The target is a pyridoxamine 5'-phosphate oxidase family protein from Streptomyces atroolivaceus. The site lies mainly on its β-strands, with contributions from a helix and nearby loops.

Target sequence: MELLSGVSYGRLAMSMRALPFLAVARHLVIDGRVVLRMHRGLGFHESCDGSVIAYGADNFNSSAPGHREDLWSVQFTGPVQIVHPDFDQHERFGAGPAEVNGEQFDPVYLRLDPHLSHMHTLSFDASP

The starting design is a helical minibinder of 63 residues that cannot be placed reliably on the target.

Starting sequence: SLEKEAYYVRALLYLATAREAGKNMPEAGEYFLSRFIEHLREYYADDPEVFEEHVAQAREMVQ

The two are predicted to dock like this:
Amino acid sequence: MELLSGVSYGRLAMSMRALPFLAVARHLVIDGRVVLRMHRGLGFHESCDGSVIAYGADNFNSSAPGHREDLWSVQFTGPVQIVHPDFDQHERFGAGPAEVNGEQFDPVYLRLDPHLSHMHTLSFDASP
Amino acid sequence: SLEKEAYYVRALLYLATAREAGKNMPEAGEYFLSRFIEHLREYYADDPEVFEEHVAQAREMVQ
Repeated sequence: MELLSGVSYGRLAMSMRALPFLAVARHLVIDGRVVLRMHRGLGFHESCDGSVIAYGADNFNSSAPGHREDLWSVQFTGPVQIVHPDFDQHERFGAGPAEVNGEQFDPVYLRLDPHLSHMHTLSFDASP
Repeated sequence: SLEKEAYYVRALLYLATAREAGKNMPEAGEYFLSRFIEHLREYYADDPEVFEEHVAQAREMVQ
């Protein structure tokens, strides 16, 4: 959870009516759970309430060529529930994007209860 | 089943991670692609031809 708290965005994956649904989400770590804000989009269905998803974040984009920092990736798997953040949580999420893929941003919030977690640390020689 | 669906959603996330990591770090791309293949194998255990098709597509996506 500490690595996840150090970044603001991640990628989620879920099965939406047997079709893959992938999205970028903003997250907050709250009381050992992950609260996600994502764009509702055309593929989203309220039936995901209670389904199992995977949510992951990494530092891959913060690593520039020639840097010697280790790469990390964390992944959490568990059920989600559609939730409605309180005022303080909305303030912590901050302003969302104006548009997502040409659509006006239409936020939906999910709370992930992480039943499984995985961390991967990759160490590489510096490579110009 | 919920366990089998967990393999599927984790596989999807590993593939996305492999593509992102592989842009500048081919070894990282291959590592996360292997994790994708591992989880996809469990998901398609009963359908090896479908499994192999998805693996072939995934290898192209990560290169």

All structures and binding effects described here are predicted by computation, not measured experimentally. Residues belong to the binder unless identified as the target's.

## Trial 1

Leu13Ser + Tyr14Gln replaces two bulky helix 1 residues, whose contacts are undefined, with polar ones. The prediction is a probable impairment of binding. The variant also lacks a dependable placement, so contacts offer no explanation.

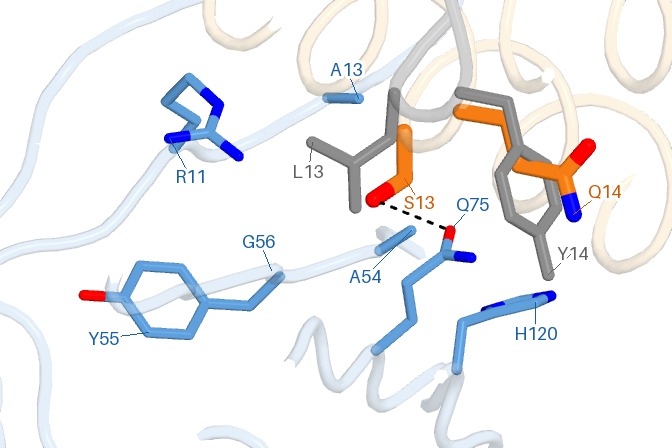
Leu13Ser + Tyr14Gln, with old side chains in gray and new in orange, near target Ala54, Gln75 and His120 in blue. Dashes in these pictures mark polar contacts in a single prediction; some don't hold up in repeat predictions, and the text doesn't count them.

## Trial 2

Met25Arg changes a loop residue with no assignable contacts. Predicted affinity improves over the starting design, and the mutation is kept. The binder now adopts a defined position, with Arg25 against target Leu71 and Phe124. Arginine may suit this spot because its stem can cover nonpolar surface while its tip stays solvated.

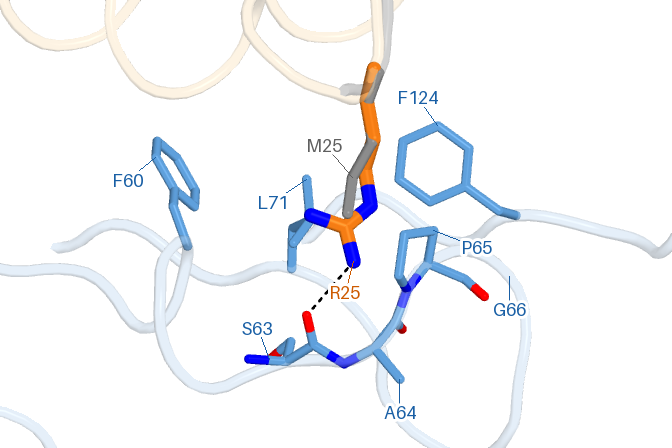
Met25Arg near target Phe60, Leu71 and Phe124.

## Trial 3

The binder is changed by Tyr14Lys + Glu20Ser. Tyr14 touches target Gln75 and hydrogen-bonds to target His120, while Glu20 meets the target through an Arg11 salt bridge, an Asn61 hydrogen bond and contact with Phe60. What follows is a predicted impairment. The binding position becomes uncertain, plausibly because two attachment points go at once.

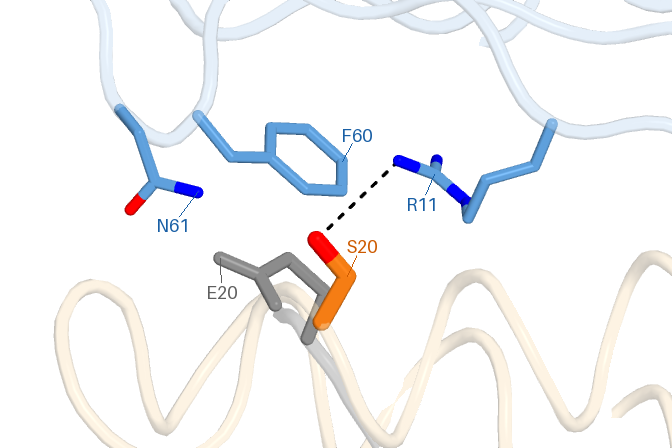
Glu20Ser near target Arg11, Phe60 and Asn61.

## Trial 4

Tyr8Phe + Phe32Trp alters two aromatics: Tyr8 rests on target Ser15, and Phe32, in helix 2, on target Phe60, Ser73, His120 and Leu122. The variant is modelled as a compromised binder. Both new rings keep those partners, but Glu20 loses its salt bridge to target Arg11. The larger indole may shift the binder, although neither mutation is tested alone.

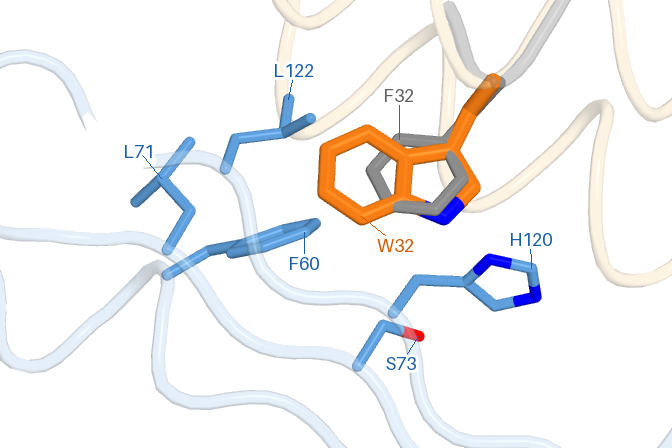
Phe32Trp near target Phe60, Ser73, His120 and Leu122.

## Trial 5

Tyr31Phe removes the hydroxyl from a helix 2 residue that lies against target His120 and Leu122 and hydrogen-bonds to the former. For predicted binding it is a probable wash, and Tyr31 stays. Phenylalanine preserves the packing without the bond, suggesting that the ring matters more than the hydroxyl.

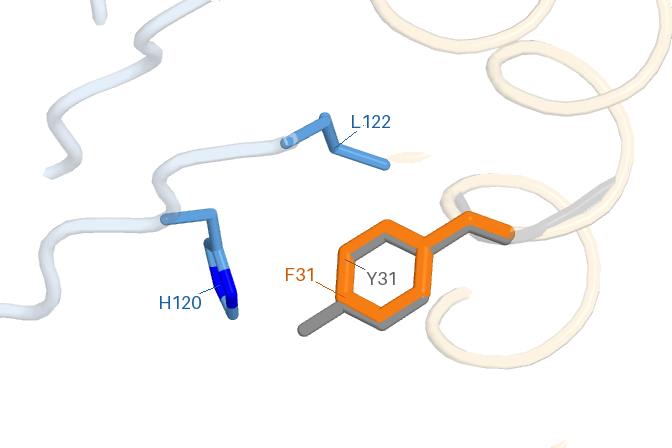
Tyr31Phe beside target His120 and Leu122.

## Trial 6

Arg10Tyr + Ala11Leu + Glu20Thr + Arg59Lys replaces Arg10, which hydrogen-bonds to target Gln75 and His118, and the salt-bridging Glu20. Ala11 and Arg59 make no lasting contact. Predicted affinity declines steeply from the best design so far. No reliable complex emerges, and the cause could be lost polar contacts, added bulk or both.

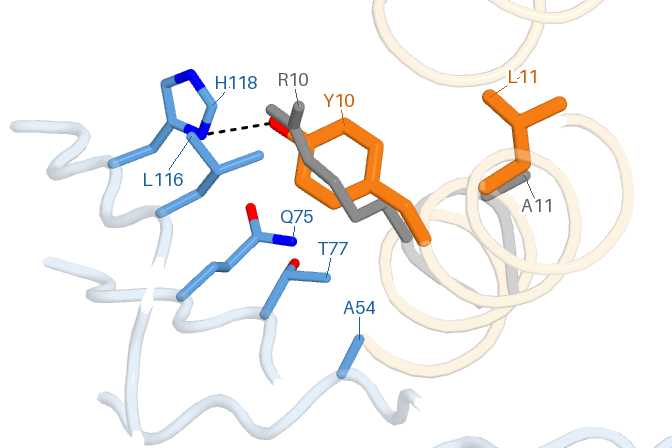
Arg10Tyr + Ala11Leu near target Gln75, Thr77 and His118.

## Trial 7

Helix 1 is changed by Ala6Asn + Arg10Tyr + Tyr14Gln + Thr17Met. Ala6 grazes target Val52 and Thr77, Arg10 and Tyr14 share target Gln75, and Thr17 touches target Phe60. The computed effect on binding is impairment. Tyr10 hydrogen-bonds to target Gln75 and His120, Gln14 bonds to target Gln75, and Met17 also reaches target Arg11. However, positions 14 and 35 both lose contact with target His120, which the new bonds may not offset.

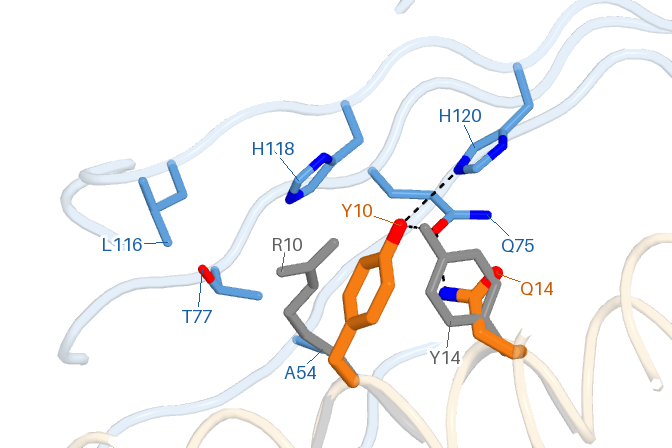
Arg10Tyr + Tyr14Gln near target Gln75, His118 and His120.

## Trial 8

Val9Tyr + Arg25Asn affects Val9, which nestles among target Ala13, Met14, Val52, Ile53 and Ala54, and the loop contact with target Leu71 and Phe124. The variant is predicted to be a severely compromised binder. It has no settled position. Tyrosine may overfill the space that valine occupies, but losing Arg25 could also explain this.

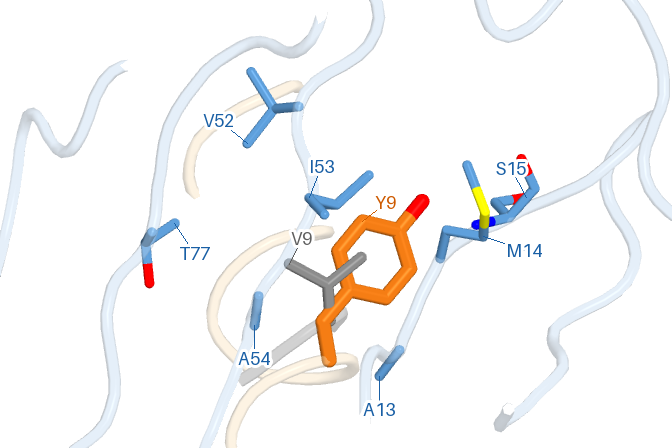
Val9Tyr near target Ala13, Met14, Val52 and Ala54.

## Trial 9

In Glu5Lys + Arg10Glu + Asn24Arg + Ala56Lys, only Arg10 starts with firm contacts, to target Gln75, Thr77 and His118; Glu5 merely brushes target Ser15. Computed binding is about unchanged, and the set is not kept. Glu10 hydrogen-bonds to target Thr77 and His118, while Arg24 touches target Leu71 and bonds to the backbone of target Phe60 and Ser62. These gains may balance the loss of Glu20's salt bridge and its contact with target Phe60.

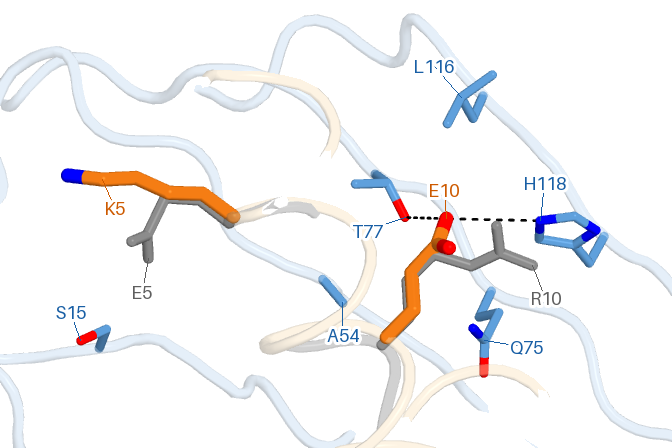
Arg10Glu + Glu5Lys near target Ser15, Thr77 and His118.

## Trial 10

Arg25Asn + Phe32Tyr shortens the residue lying on target Leu71 and Phe124 and adds a hydroxyl to the ring touching target Phe60 and Leu122. Expected affinity falls far below that of the best design so far. The binder can no longer be placed reliably. Burying a hydroxyl may be costly, but that effect is inseparable from the loop mutation.

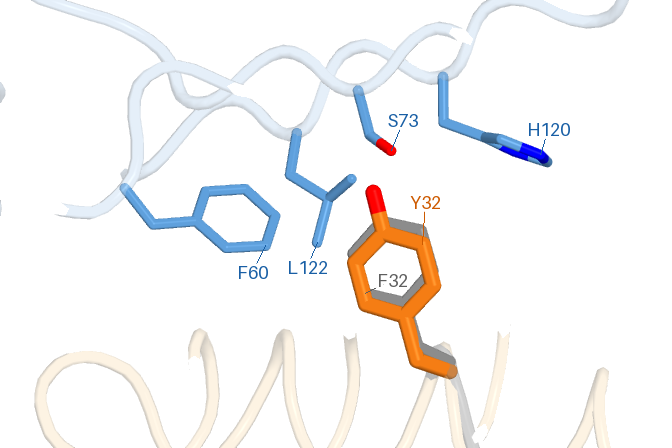
Phe32Tyr, superimposed on the earlier design's pose, near target Phe60, Ser73, His120 and Leu122.

## Trial 11

The binder is changed by Glu5Lys + Leu12His + Tyr14His + Glu20Asp. The old residues respectively meet target Ser15 (faintly), Ala13 and Pro20, Gln75 and His120, and Arg11, Phe60 and Asn61. Impaired binding is predicted to follow. His12 loses target Ala13, His14 trades target His120 for a bond to target Gln75, and Asp20 retains only target Arg11, salt bridge included. Arg10 and Arg35 lose contacts too, so thinner packing is a likely cause.

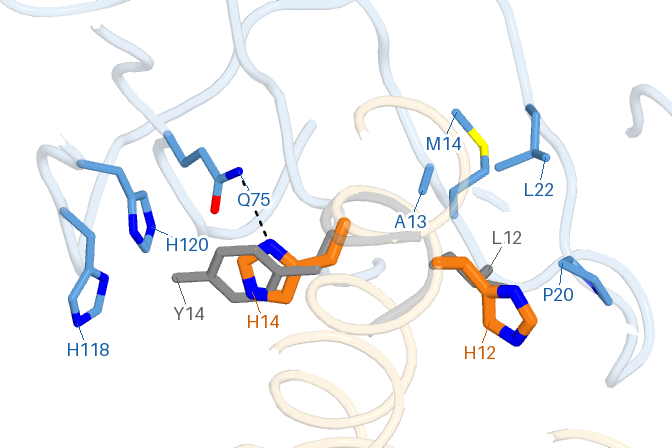
Leu12His + Tyr14His near target Ala13, Pro20, Gln75 and His120.

## Trial 12

Arg10Gln + Asn24Val replaces the arginine bonded to target Gln75 and His118 and an asparagine with no persistent partner. The variant is modelled as an improved binder, and both mutations are carried forward. Gln10 hydrogen-bonds to target Thr77 and Val24 covers target Phe60 and Leu71, although Val9 loses target Val52. The new hydrophobic contact is a plausible contributor, but neither mutation is isolated.

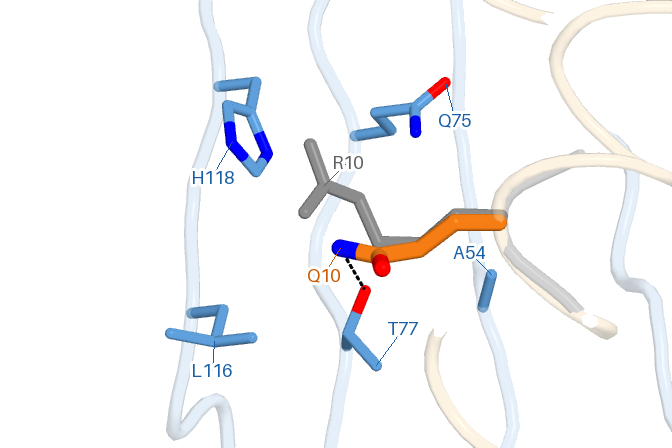
Arg10Gln near target Gln75, Thr77 and His118.

## Trial 13

Leu2Arg changes a residue at the start of helix 1 that only skims target Val52. The prediction is a probable wash, and the mutation is not adopted in this trial. Arg2 rests more fully on that valine, but this peripheral contact apparently adds little.

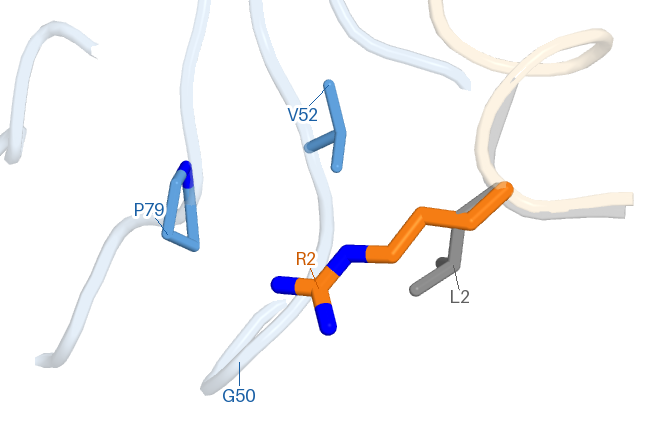
Leu2Arg near target Gly50, Val52 and Pro79.

## Trial 14

Val9Thr + Tyr14Ser + Thr17Met + Val24Trp spans helix 1, where Val9 touches target Ala13, Met14, Ile53 and Ala54, Tyr14 bonds to target His120, and Thr17 and Val24 share target Phe60. Predicted affinity drops sharply from the best design so far. No dependable arrangement remains. Polarity at position 9, a missing ring at 14 and crowding at 24 are all possible causes.

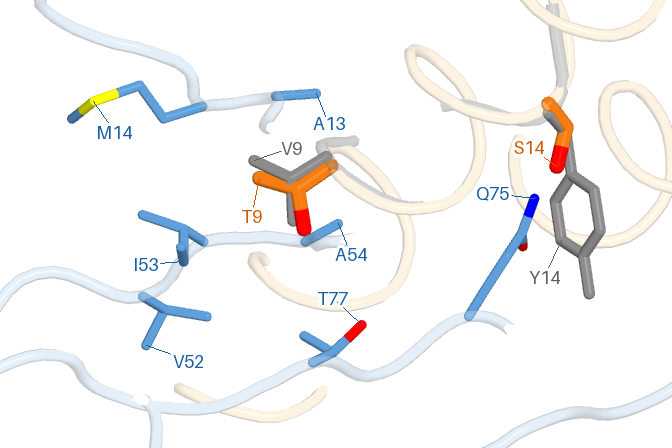
Val9Thr + Tyr14Ser near target Ala13, Ile53, Ala54 and Gln75.

## Trial 15

The binder is changed by Gln10Met + Leu13Val + Ala21Ile + Tyr31Gly. Gln10 bonds to target Thr77, and Leu13 lies on target Arg11, Ala54, Tyr55 and Gln75. Ala21 meets target Phe60, and Tyr31 covers target His120 and Leu122. What follows is a large predicted impairment, with no clear binding position. Lost packing may be responsible, and glycine may also destabilize helix 2.

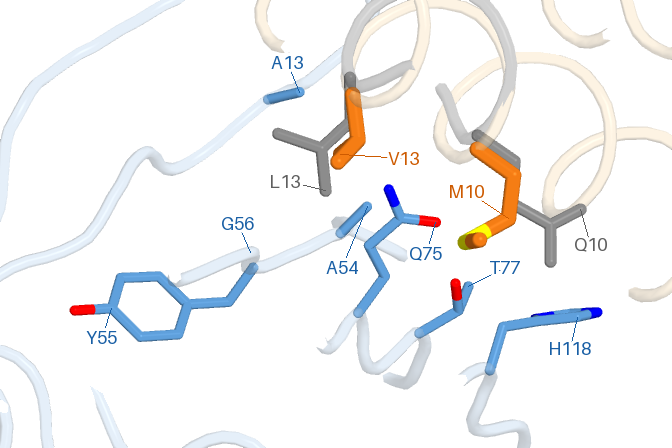
Leu13Val + Gln10Met near target Ala54, Tyr55, Gln75 and Thr77.

## Trial 16

Leu2Arg + Gly22Ala + Arg35Met + His39Asn involves Leu2, lightly touching target Val52, Arg35, lying on target His120, and two residues without stable target contacts. The variant is predicted to be an improved binder, and all four mutations are kept. Arg2 contacts target Val52 and hydrogen-bonds to the backbone of target Gly50, Met35 retains target His120, and Val9 regains target Val52. Since Leu2Arg alone is neutral, the others probably contribute, perhaps through alanine stabilizing helix 1.

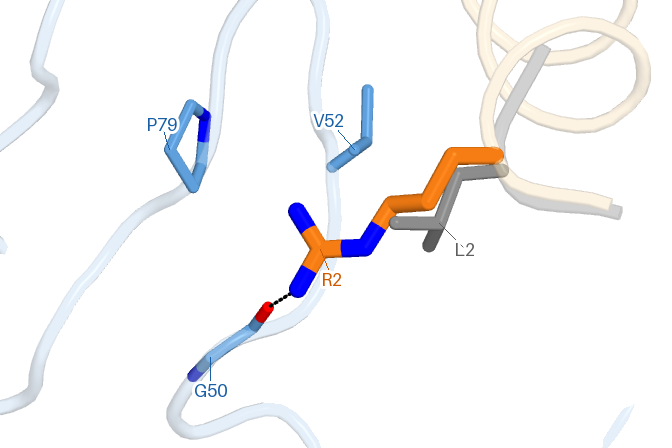
Leu2Arg beside target Gly50, Val52 and Pro79.

## Trial 17

Thr17Asp + Arg25Asn + Tyr31Phe + Tyr44Phe alters Thr17 on target Phe60, Arg25 on target Phe124 (near the like-charged target Arg68), Tyr31 on target His120 and Leu122, and the noncontacting Tyr44. The prediction is a large impairment of binding. Asp17 gains a salt bridge to target Arg11 and a bond to target Ser73, but approaches target Asp58. Asn25 and Phe31 keep their packing. Elsewhere some contacts form, while Val9 loses target Val52 and Val24 loses target Phe60. Repulsion between the aspartates may contribute, as may the loss of Arg25.

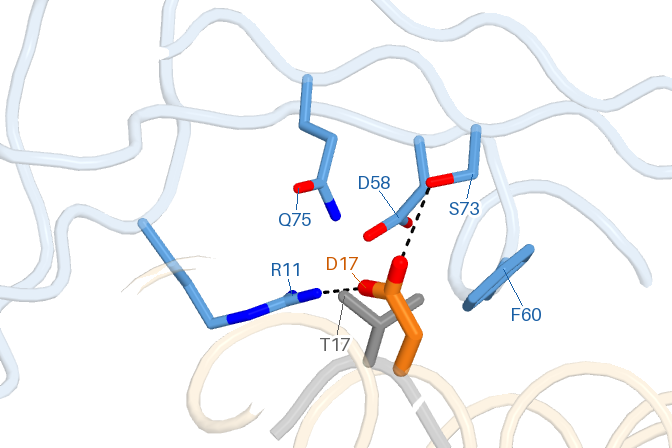
Thr17Asp near target Arg11, Asp58, Phe60 and Ser73.

## Trial 18

Tyr8His + Val9Met + Tyr14Asn + Met35Leu changes Tyr8 on target Ser15, Val9 in its nonpolar niche, and two residues on target His120. Computed affinity declines from the best design so far. His8 disengages, Met9 exchanges target Val52 and Ala54 for target Ser15, and Asn14 bonds to target Gln75 instead of His120. Leu35 keeps its contact, but Phe32 loses target Leu122. A poorer fit along helix 1 is a reasonable inference.

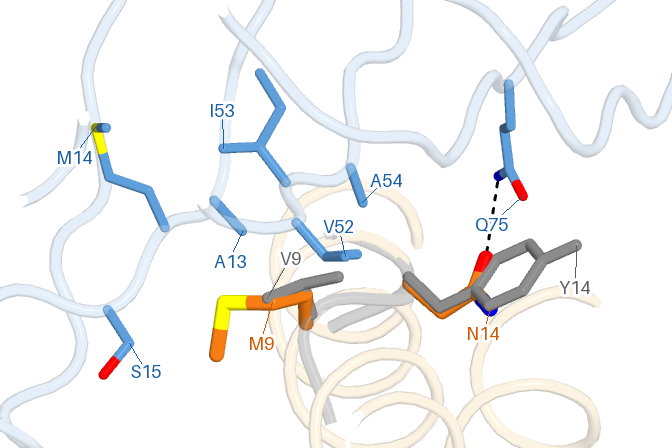
Val9Met + Tyr14Asn near target Ser15, Val52, Ala54 and Gln75.

## The resulting design

The best design overall comes from trial 16 and is predicted to bind far better than the start. It carries Leu2Arg + Arg10Gln + Gly22Ala + Asn24Val + Met25Arg + Arg35Met + His39Asn.

Final sequence: SREKEAYYVQALLYLATAREAAKVRPEAGEYFLSMFIENLREYYADDPEVFEEHVAQAREMVQ

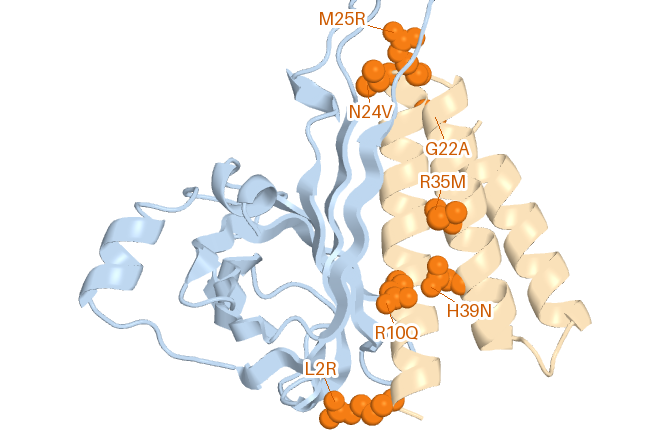
The final complex, with the target in pale blue, the binder in pale orange and side chains that differ from the start as orange spheres.

## What the target asks of a binder

The predictions favor a largely nonpolar face on helices 1 and 2, although most positional preferences are inferred from combined mutations. On helix 1, compact Val9 and the leucines at 12 and 13 cover the strands around target Ala13 and Ala54. Polar Gln10 bonds to target Thr77, and aromatic Tyr14 reaches target His120. Small, uncharged residues at 17, 21 and 24 surround target Phe60.

In the loop, Arg25 lies on target Phe124 and comes from the only mutation predicted to help on its own. On helix 2, the predictions favor phenylalanine at 32 and accept tyrosine or phenylalanine at 31, both positions covering target His120 and Leu122, with Met35 alongside.

The predictions disfavor combinations that replace Val9, Tyr14 or Arg25, enlarge Phe32, or put an acid at 17 near target Asp58. Individual polar bonds, including that of Tyr31 and the Glu20 salt bridge, appear dispensable, and adding new ones does not reliably make up for lost packing.